Q: The target is a stress protein from Actinotalea, or possibly one domain of it: MSAQIIHVVLVRWAATAAPDVVARFDAAARVVRETIPGVLEVAHGPSVSVENLEQGYDYALHVRFADAAARDAYLPHPSHVPLAELIVANAETFVVFDLAVGDAS

The starting design is a 76-residue minibinder: SLTRAERRRQLEQLLRDHHANRAQVQNMIEYVKRLRREAESAGDKAMYAESIERYKGMRDVEDAKIRRVIALLRAL

Predicted complex (target, then binder):
Amino acid sequence: MSAQIIHVVLVRWAATAAPDVVARFDAAARVVRETIPGVLEVAHGPSVSVENLEQGYDYALHVRFADAAARDAYLPHPSHVPLAELIVANAETFVVFDLAVGDAS
Amino acid sequence: SLTRAERRRQLEQLLRDHHANRAQVQNMIEYVKRLRREAESAGDKAMYAESIERYKGMRDVEDAKIRRVIALLRAL
Repeated sequence: MSAQIIHVVLVRWAATAAPDVVARFDAAARVVRETIPGVLEVAHGPSVSVENLEQGYDYALHVRFADAAARDAYLPHPSHVPLAELIVANAETFVVFDLAVGDAS
Repeated sequence: SLTRAERRRQLEQLLRDHHANRAQVQNMIEYVKRLRREAESAGDKAMYAESIERYKGMRDVEDAKIRRVIALLRAL
């Protein structure tokens, strides 16, 4: 049995980010969830932390994959590319971190 | 308001961040090129070629960010 993968992206939006970037992000994230095999969960949103430790990263994307193969197929997938484009065009910077979690159920 | 030294440190960190993000985009370009080379169908090859061009556009955006920060550092 293969471990699931959680793919985390932390985003610091640029001051020049499009005013509708979050709405566009939500629409693109829904397409990812609906169309890419092996995507088990997509969550995204601004920080709701009360600890003030975000270091300027004010938005997050969380994608949970059935396994590493599903994550590998997602990265070049045409339904994912628009999401990556929104981040690159509107972020001042972003960080990507993947972790393996438990066995797939 | 930031001091000049504080602003320089912020811009230098931002420059490092942009280089790291550009390297990530470049790694993705190389990965999708491999997928395109290995794909068996013309349809899949065309799909990967489209993705490659879009990732190259993303690399151009990161390059523009890098140039902007360098210009800001020079003006400091």

Where do the two meet?

A: All structures and outcomes described here are computed predictions, and none is a laboratory measurement. The site combines a helical stretch of the target, roughly Asp72 to Ala89, with a strand carrying Glu92, Thr93 and Phe94. Much of it is nonpolar, including Leu75, Pro76, Pro78, Val81 and Val88, with the acidic Glu85 alongside.

The binder's first helix runs from the target strand to target Leu75 and Pro76. Its second helix follows the target from Pro76 past Val81 and Glu85 to Val88 and Ala91.

Q: What does Leu14Tyr do in the binder?

A: The modelled interface deteriorates. Leu14, in the first helix, rests against target Glu92, and tyrosine does the same. The larger ring finds no new partner, though the contacts do not explain why it fares worse. Leucine stays.

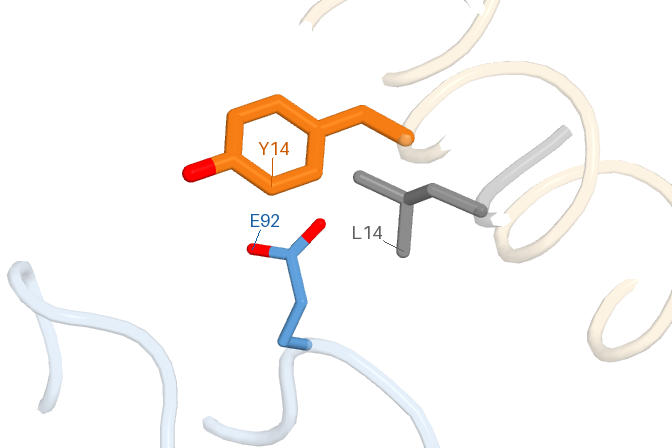
Leu14Tyr beside target Glu92, with the old side chain in gray, the new one in orange and the target in blue. Here and below, any dashes link polar atoms that lie close in one sampled model; the text counts only contacts that most of the models share.

Q: And Asp17Asn + Gln24Asn?

A: That is a predicted loss. In the first helix, Asp17 only grazes target Arg12 and Thr93, whereas Asn17 hydrogen-bonds to Thr93. Shortening Gln24 by one carbon, however, removes its contact with target Val96. That may outweigh the new bond, but the two effects cannot be separated, and neither change is kept.

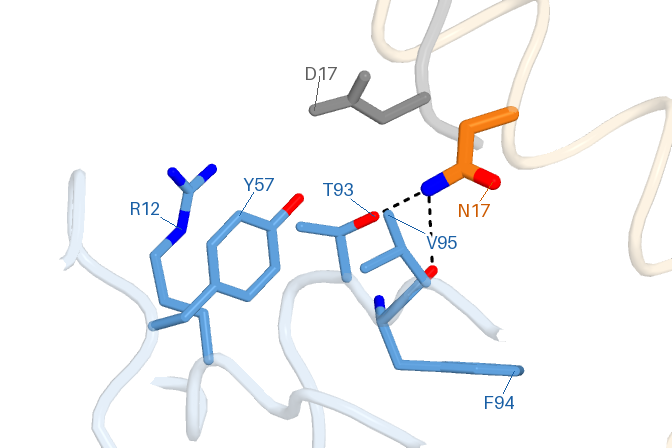
Asp17Asn with target Arg12, Thr93 and Phe94 nearby.

Q: How does Met28Trp + Arg54Trp fare?

A: It is predicted to diminish binding sharply. In the first helix, position 28 trades target Leu75 for Ala84. In the second, Trp54 still lies against target Val81 and Glu85 but cannot form arginine's salt bridge. Binder Tyr31 also loses its hydrogen bond to the backbone of target Asp72, while binder Asp17, Asn21 and Gln24 gain contacts. Two bulky rings may shift how the binder sits, and both are dropped.

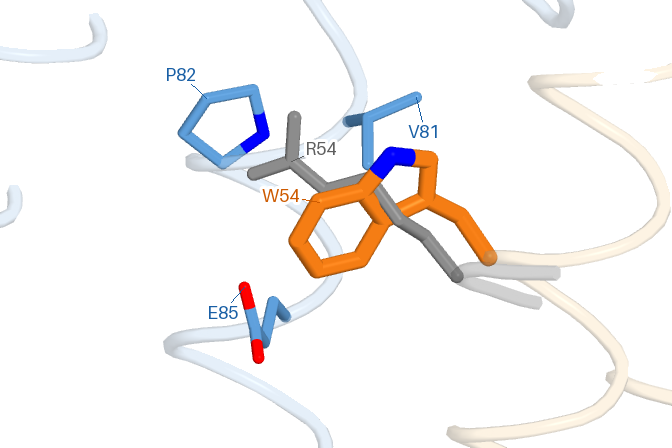
Arg54Trp beside target Val81, Pro82 and Glu85.

Q: What about Asn21Pro + Tyr31Arg?

A: The pair is predicted to be tolerated, with no advantage. Pro21 still touches target Phe94 but gives up asparagine's hydrogen bonds to the target strand. Arg31, like tyrosine, bonds to the backbone of target Asp72 and touches Pro76. Elsewhere, binder Tyr55 gains a contact while Leu14, Ser51 and Lys65 lose some. Proline often strains a helix, yet no net cost shows here. The starting design remains the running best.

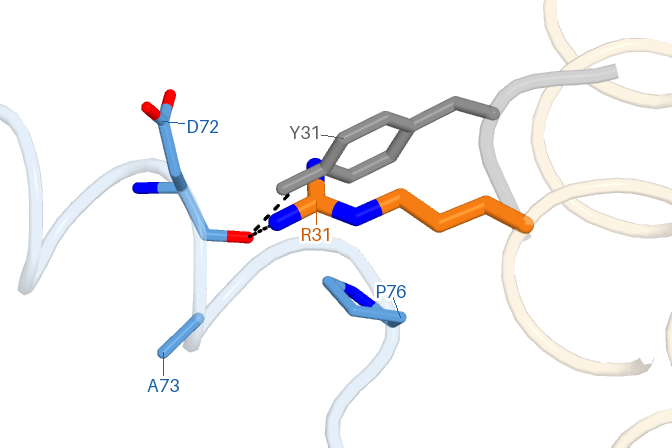
Tyr31Arg beside target Asp72, Ala73 and Pro76.

Q: What happens with Asn21Tyr + Tyr48Phe?

A: A large predicted loss, and the variant is set aside. Beforehand, Asn21 bonds to target Thr93 and the Phe94 backbone, and Tyr48, in the second helix, leans on target Pro76. Afterwards the binder cannot be placed reliably, so there are no new contacts to interpret and neither change can be singled out.

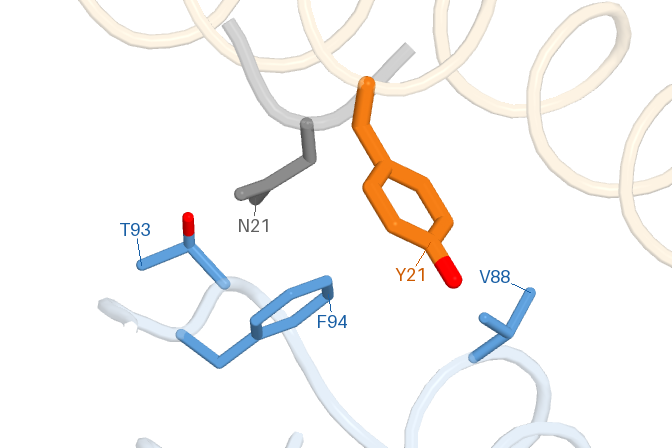
Asn21Tyr with target Val88, Thr93 and Phe94.

Q: And Ser51Val + Glu62Met?

A: The modelled interface improves. Both positions are in the second helix. Ser51 hydrogen-bonds to the backbone of target Pro76, whereas valine nestles against target Pro78 and Val81. Met62 keeps glutamate's contact with target Val88 without putting a charge beside it. Binder Tyr31 loses its bond to the target Asp72 backbone. A better match between nonpolar surfaces plausibly explains the gain, though the credit belongs to the pair. This variant becomes the running best.

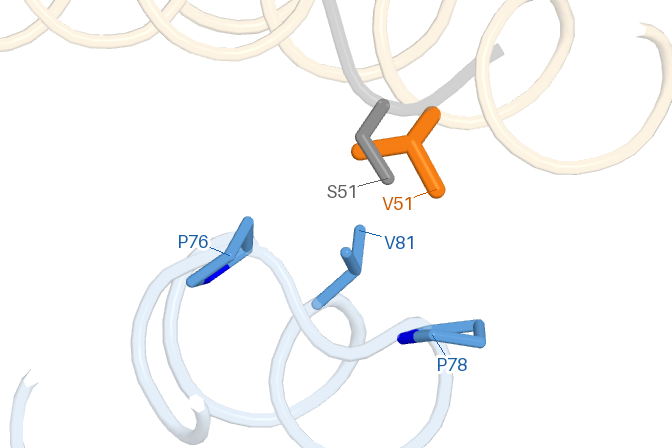
Ser51Val with target Pro76, Pro78 and Val81.

Q: From there, what does Tyr31Asn + Leu35Tyr do?

A: Predicted binding is essentially level. Tyr31 and Leu35 both lie against target Pro76. Asn31 largely withdraws, while Tyr35 covers that proline and bonds to the backbone of target Asp72. Other contacts come and go along both helices. One tyrosine may be standing in for the other from a turn away. Neither change is carried forward.

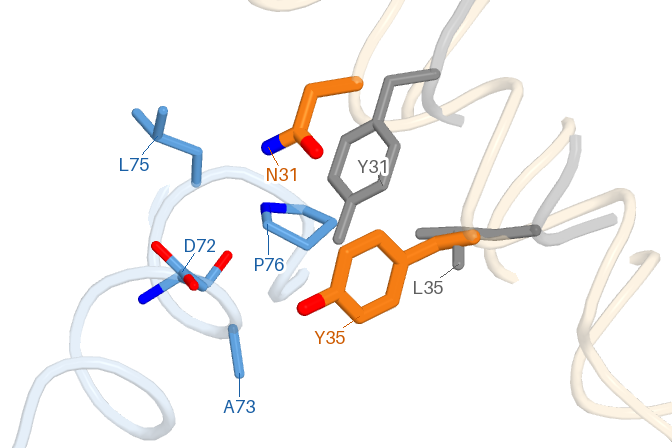
Tyr31Asn + Leu35Tyr near target Asp72, Leu75 and Pro76.

Q: What about Val25Ile?

A: It is predicted to boost binding. Val25, in the first helix, has no consistent contact with the target. Isoleucine, one carbon larger, just brushes target Val88, and binder Asp17 gains a hydrogen bond to target Thr93. So light a touch hardly explains the gain, but the added bulk may help seat the helix. Ile25 joins Val51 and Met62 in the running best.

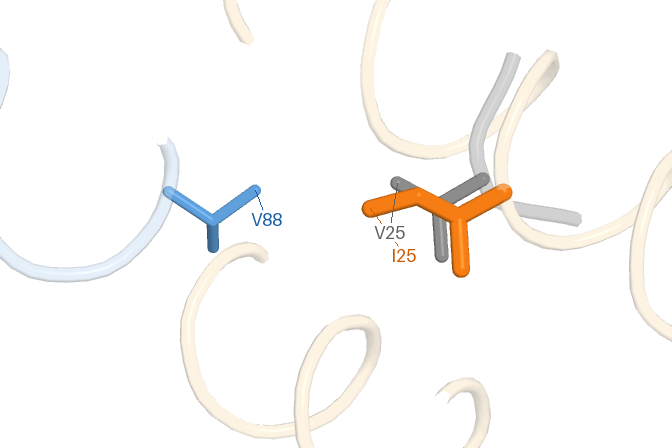
Val25Ile beside target Val88.

Q: How does Arg54His compare?

A: It is predicted to be tolerated. Histidine keeps arginine's contacts with target Val81 and Glu85, and replaces the salt bridge to Glu85 with a hydrogen bond. This suggests that a full positive charge is dispensable here. With nothing gained, Arg54 stays.

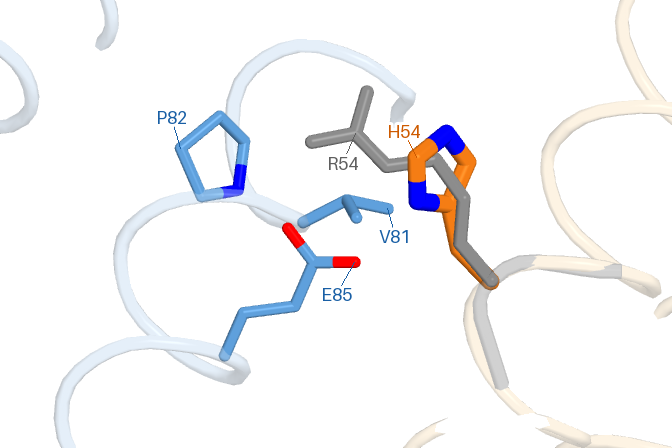
Arg54His beside target Val81, Pro82 and Glu85.

Q: And Arg54Val + Met58Glu?

A: The modelled interface deteriorates greatly. Val54 keeps target Val81 but loses Glu85. Met58, a turn along the second helix, spans target Ala84, Glu85 and Val88. Glutamate there loses Ala84, although it hydrogen-bonds to the Glu85 backbone. Placing an acid against target Glu85 while removing the neighbouring positive charge probably creates repulsion. The pair is discarded.

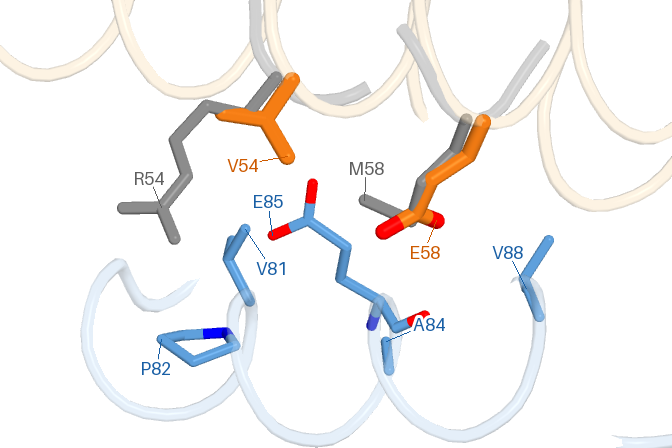
Arg54Val + Met58Glu with target Val81, Ala84, Glu85 and Val88.

Q: What does Arg54Trp do alone?

A: It is predicted to be severely damaging. Tryptophan retains contact with target Val81 and Glu85 and forfeits the salt bridge. Since histidine manages without that bridge, the likelier problem is fitting a large, rigid ring here. This change could also account for much of the loss with Met28Trp + Arg54Trp. Arginine is retained.

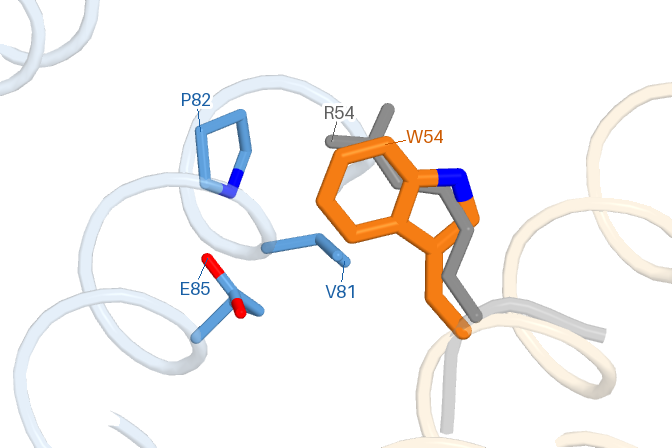
Arg54Trp with target Val81, Pro82 and Glu85.

Q: What about Tyr55Phe?

A: The modelled interface holds steady. Tyr55, in the second helix, hydrogen-bonds to the backbone of target Leu75. Phenylalanine lacks the hydroxyl and settles against target Val81 instead, so nonpolar contact may compensate for the bond. Tyr55 stays.

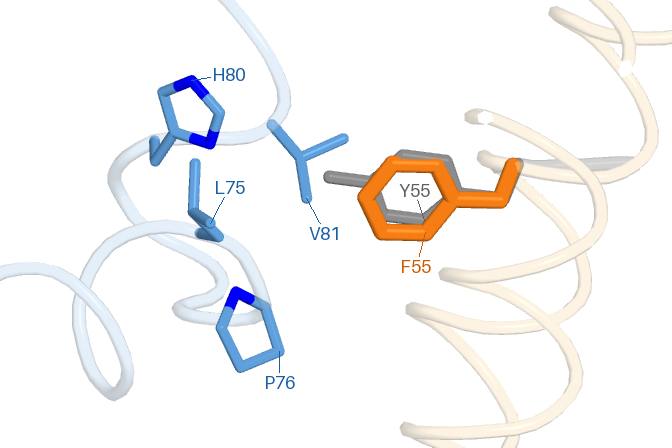
Tyr55Phe among target Leu75, Pro76, His80 and Val81.

Q: And Glu50Asp + Val51Ile?

A: There is no clear predicted gain or loss. Neither acid at position 50 engages the target consistently, and Ile51 touches target Pro78 and Val81 just as valine does. The patch appears to accept either branched, nonpolar side chain. The running best is unchanged.

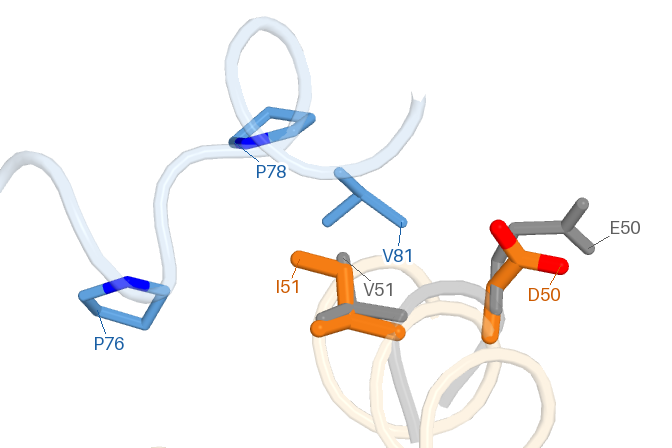
Glu50Asp + Val51Ile with target Pro76, Pro78 and Val81.

Q: How does Asn21Trp fare?

A: It is predicted to be neutral. In the running best, Asn21 simply rests on target Phe94, while tryptophan reaches target Ile87 and Val88 as well. The wider footprint brings no benefit, for reasons the contacts do not reveal, and it is not adopted.

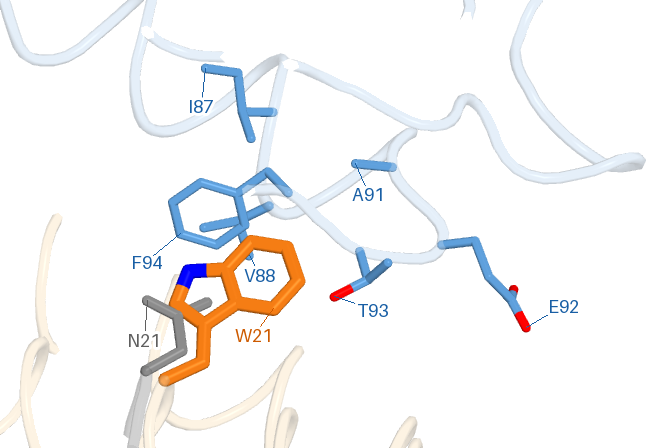
Asn21Trp with target Ile87, Val88 and Phe94.

Q: What happens with Ala71Glu?

A: Predicted binding stays about the same. This position lies late in the second helix, away from the target, and neither side chain makes a lasting contact with it. That is presumably why the added charge matters little. Alanine remains.

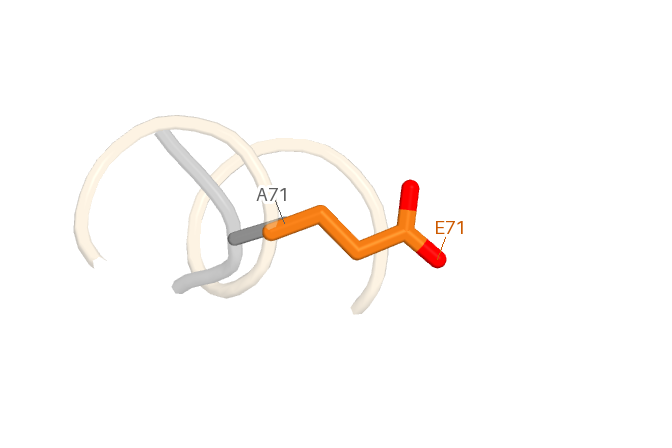
Ala71Glu, with no target residue close enough to be drawn.

Q: And Met28His + Tyr55Leu?

A: This pair is predicted to diminish binding. In the running best, Met28 covers target Leu75 and Pro76. Histidine keeps Leu75 and bonds to its backbone, but loses Pro76. Leu55 gives up tyrosine's bond to that same backbone and finds no other partner. Binder Tyr31 regains its bond to target Asp72, while binder Arg54 lies less closely against target Glu85. Thinner coverage of this nonpolar patch may be the cause, though neither change is tested alone. Both are left behind.

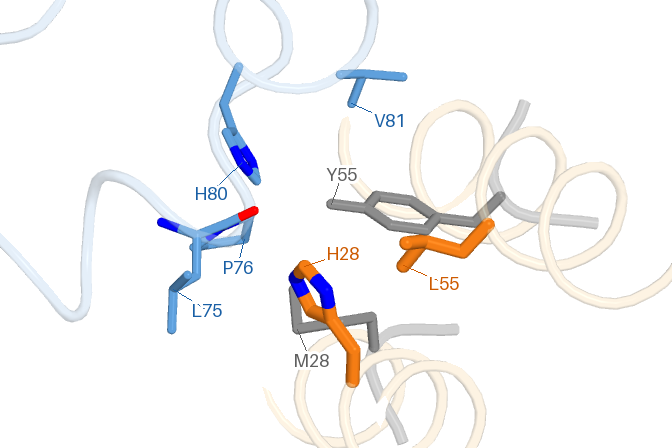
Met28His + Tyr55Leu among target Leu75, Pro76, His80 and Val81.

Q: What about Asn21Gly + Arg54Ala?

A: The variant is predicted to be tolerated. Gly21 loses the contact with target Phe94, and Ala54 only skims target Val81 and Glu85, with no salt bridge. The contacts do not explain why this costs so little, but it suggests that neither original side chain is essential, and that tryptophan's trouble at position 54 is bulk. The running best stands.

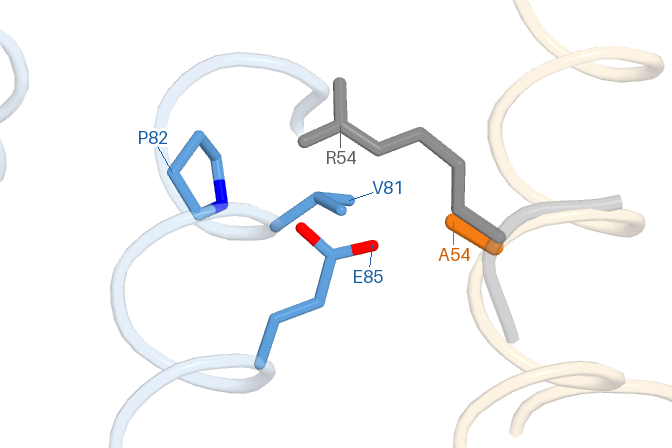
Arg54Ala beside target Val81, Pro82 and Glu85.

Q: And Asp17Ile?

A: The result is a predicted loss. Asp17 hydrogen-bonds to target Thr93 in the running best, and isoleucine can only lean against it. A polar partner seems to suit that threonine better, although the loss with Asp17Asn + Gln24Asn shows that such a bond does not guarantee a gain. Asp17 is kept.

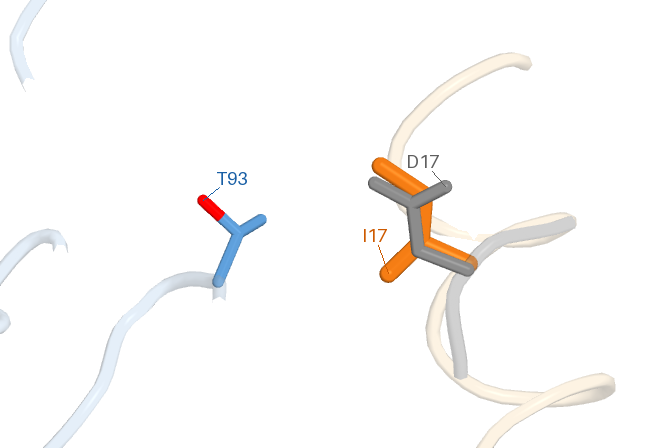
Asp17Ile beside target Thr93.

Q: Which design comes out best overall?

A: The one carrying Val25Ile + Ser51Val + Glu62Met, a large predicted gain over the start, with a confidently modelled interface: SLTRAERRRQLEQLLRDHHANRAQIQNMIEYVKRLRREAESAGDKAMYAEVIERYKGMRDVMDAKIRRVIALLRAL

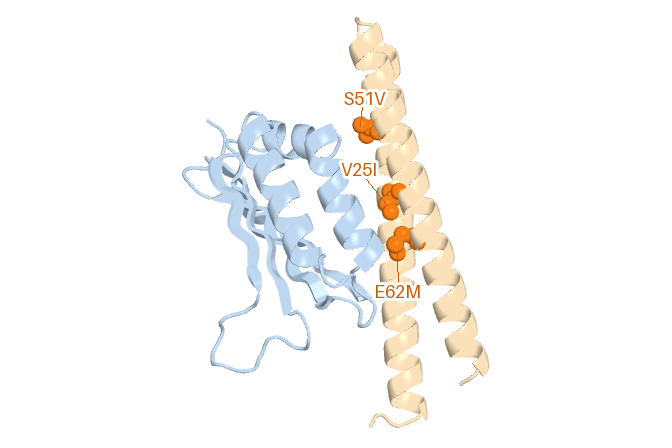
The whole final complex, with the target in pale blue, the binder in pale orange and the side chains that differ from the start as orange spheres.

Q: So what does this target want from a binder?

A: The predictions favor nonpolar coverage of its helical stretch. On the binder's first helix, Met28, Tyr31, Val32 and Leu35 gather around target Pro76, and isoleucine is preferred to valine at position 25. On the second, Met47 and a branched valine or isoleucine at 51 cover target Pro78, with position 51 also reaching Val81. Binder Met58, Val61 and Met62 surround target Val88.

Polar contacts complete the modelled interface: binder Asp17 bonds to target Thr93, and binder Lys65 to the backbone of target Val88 and Ala91. Binder position 55 does equally well with tyrosine or phenylalanine, and position 14 prefers leucine to tyrosine. Position 54 accepts arginine or histidine, and even alanine alongside Gly21, so its salt bridge appears optional.

The clearest single change to avoid is tryptophan at 54. The predictions also disfavor Arg54Val + Met58Glu, which sets an acid against target Glu85, Met28His + Tyr55Leu, which thins the nonpolar cover, and Asn21Tyr + Tyr48Phe, whose cost is unexplained. Overall, they favor side chains that match the local surface in size and polarity over those that merely add contacts.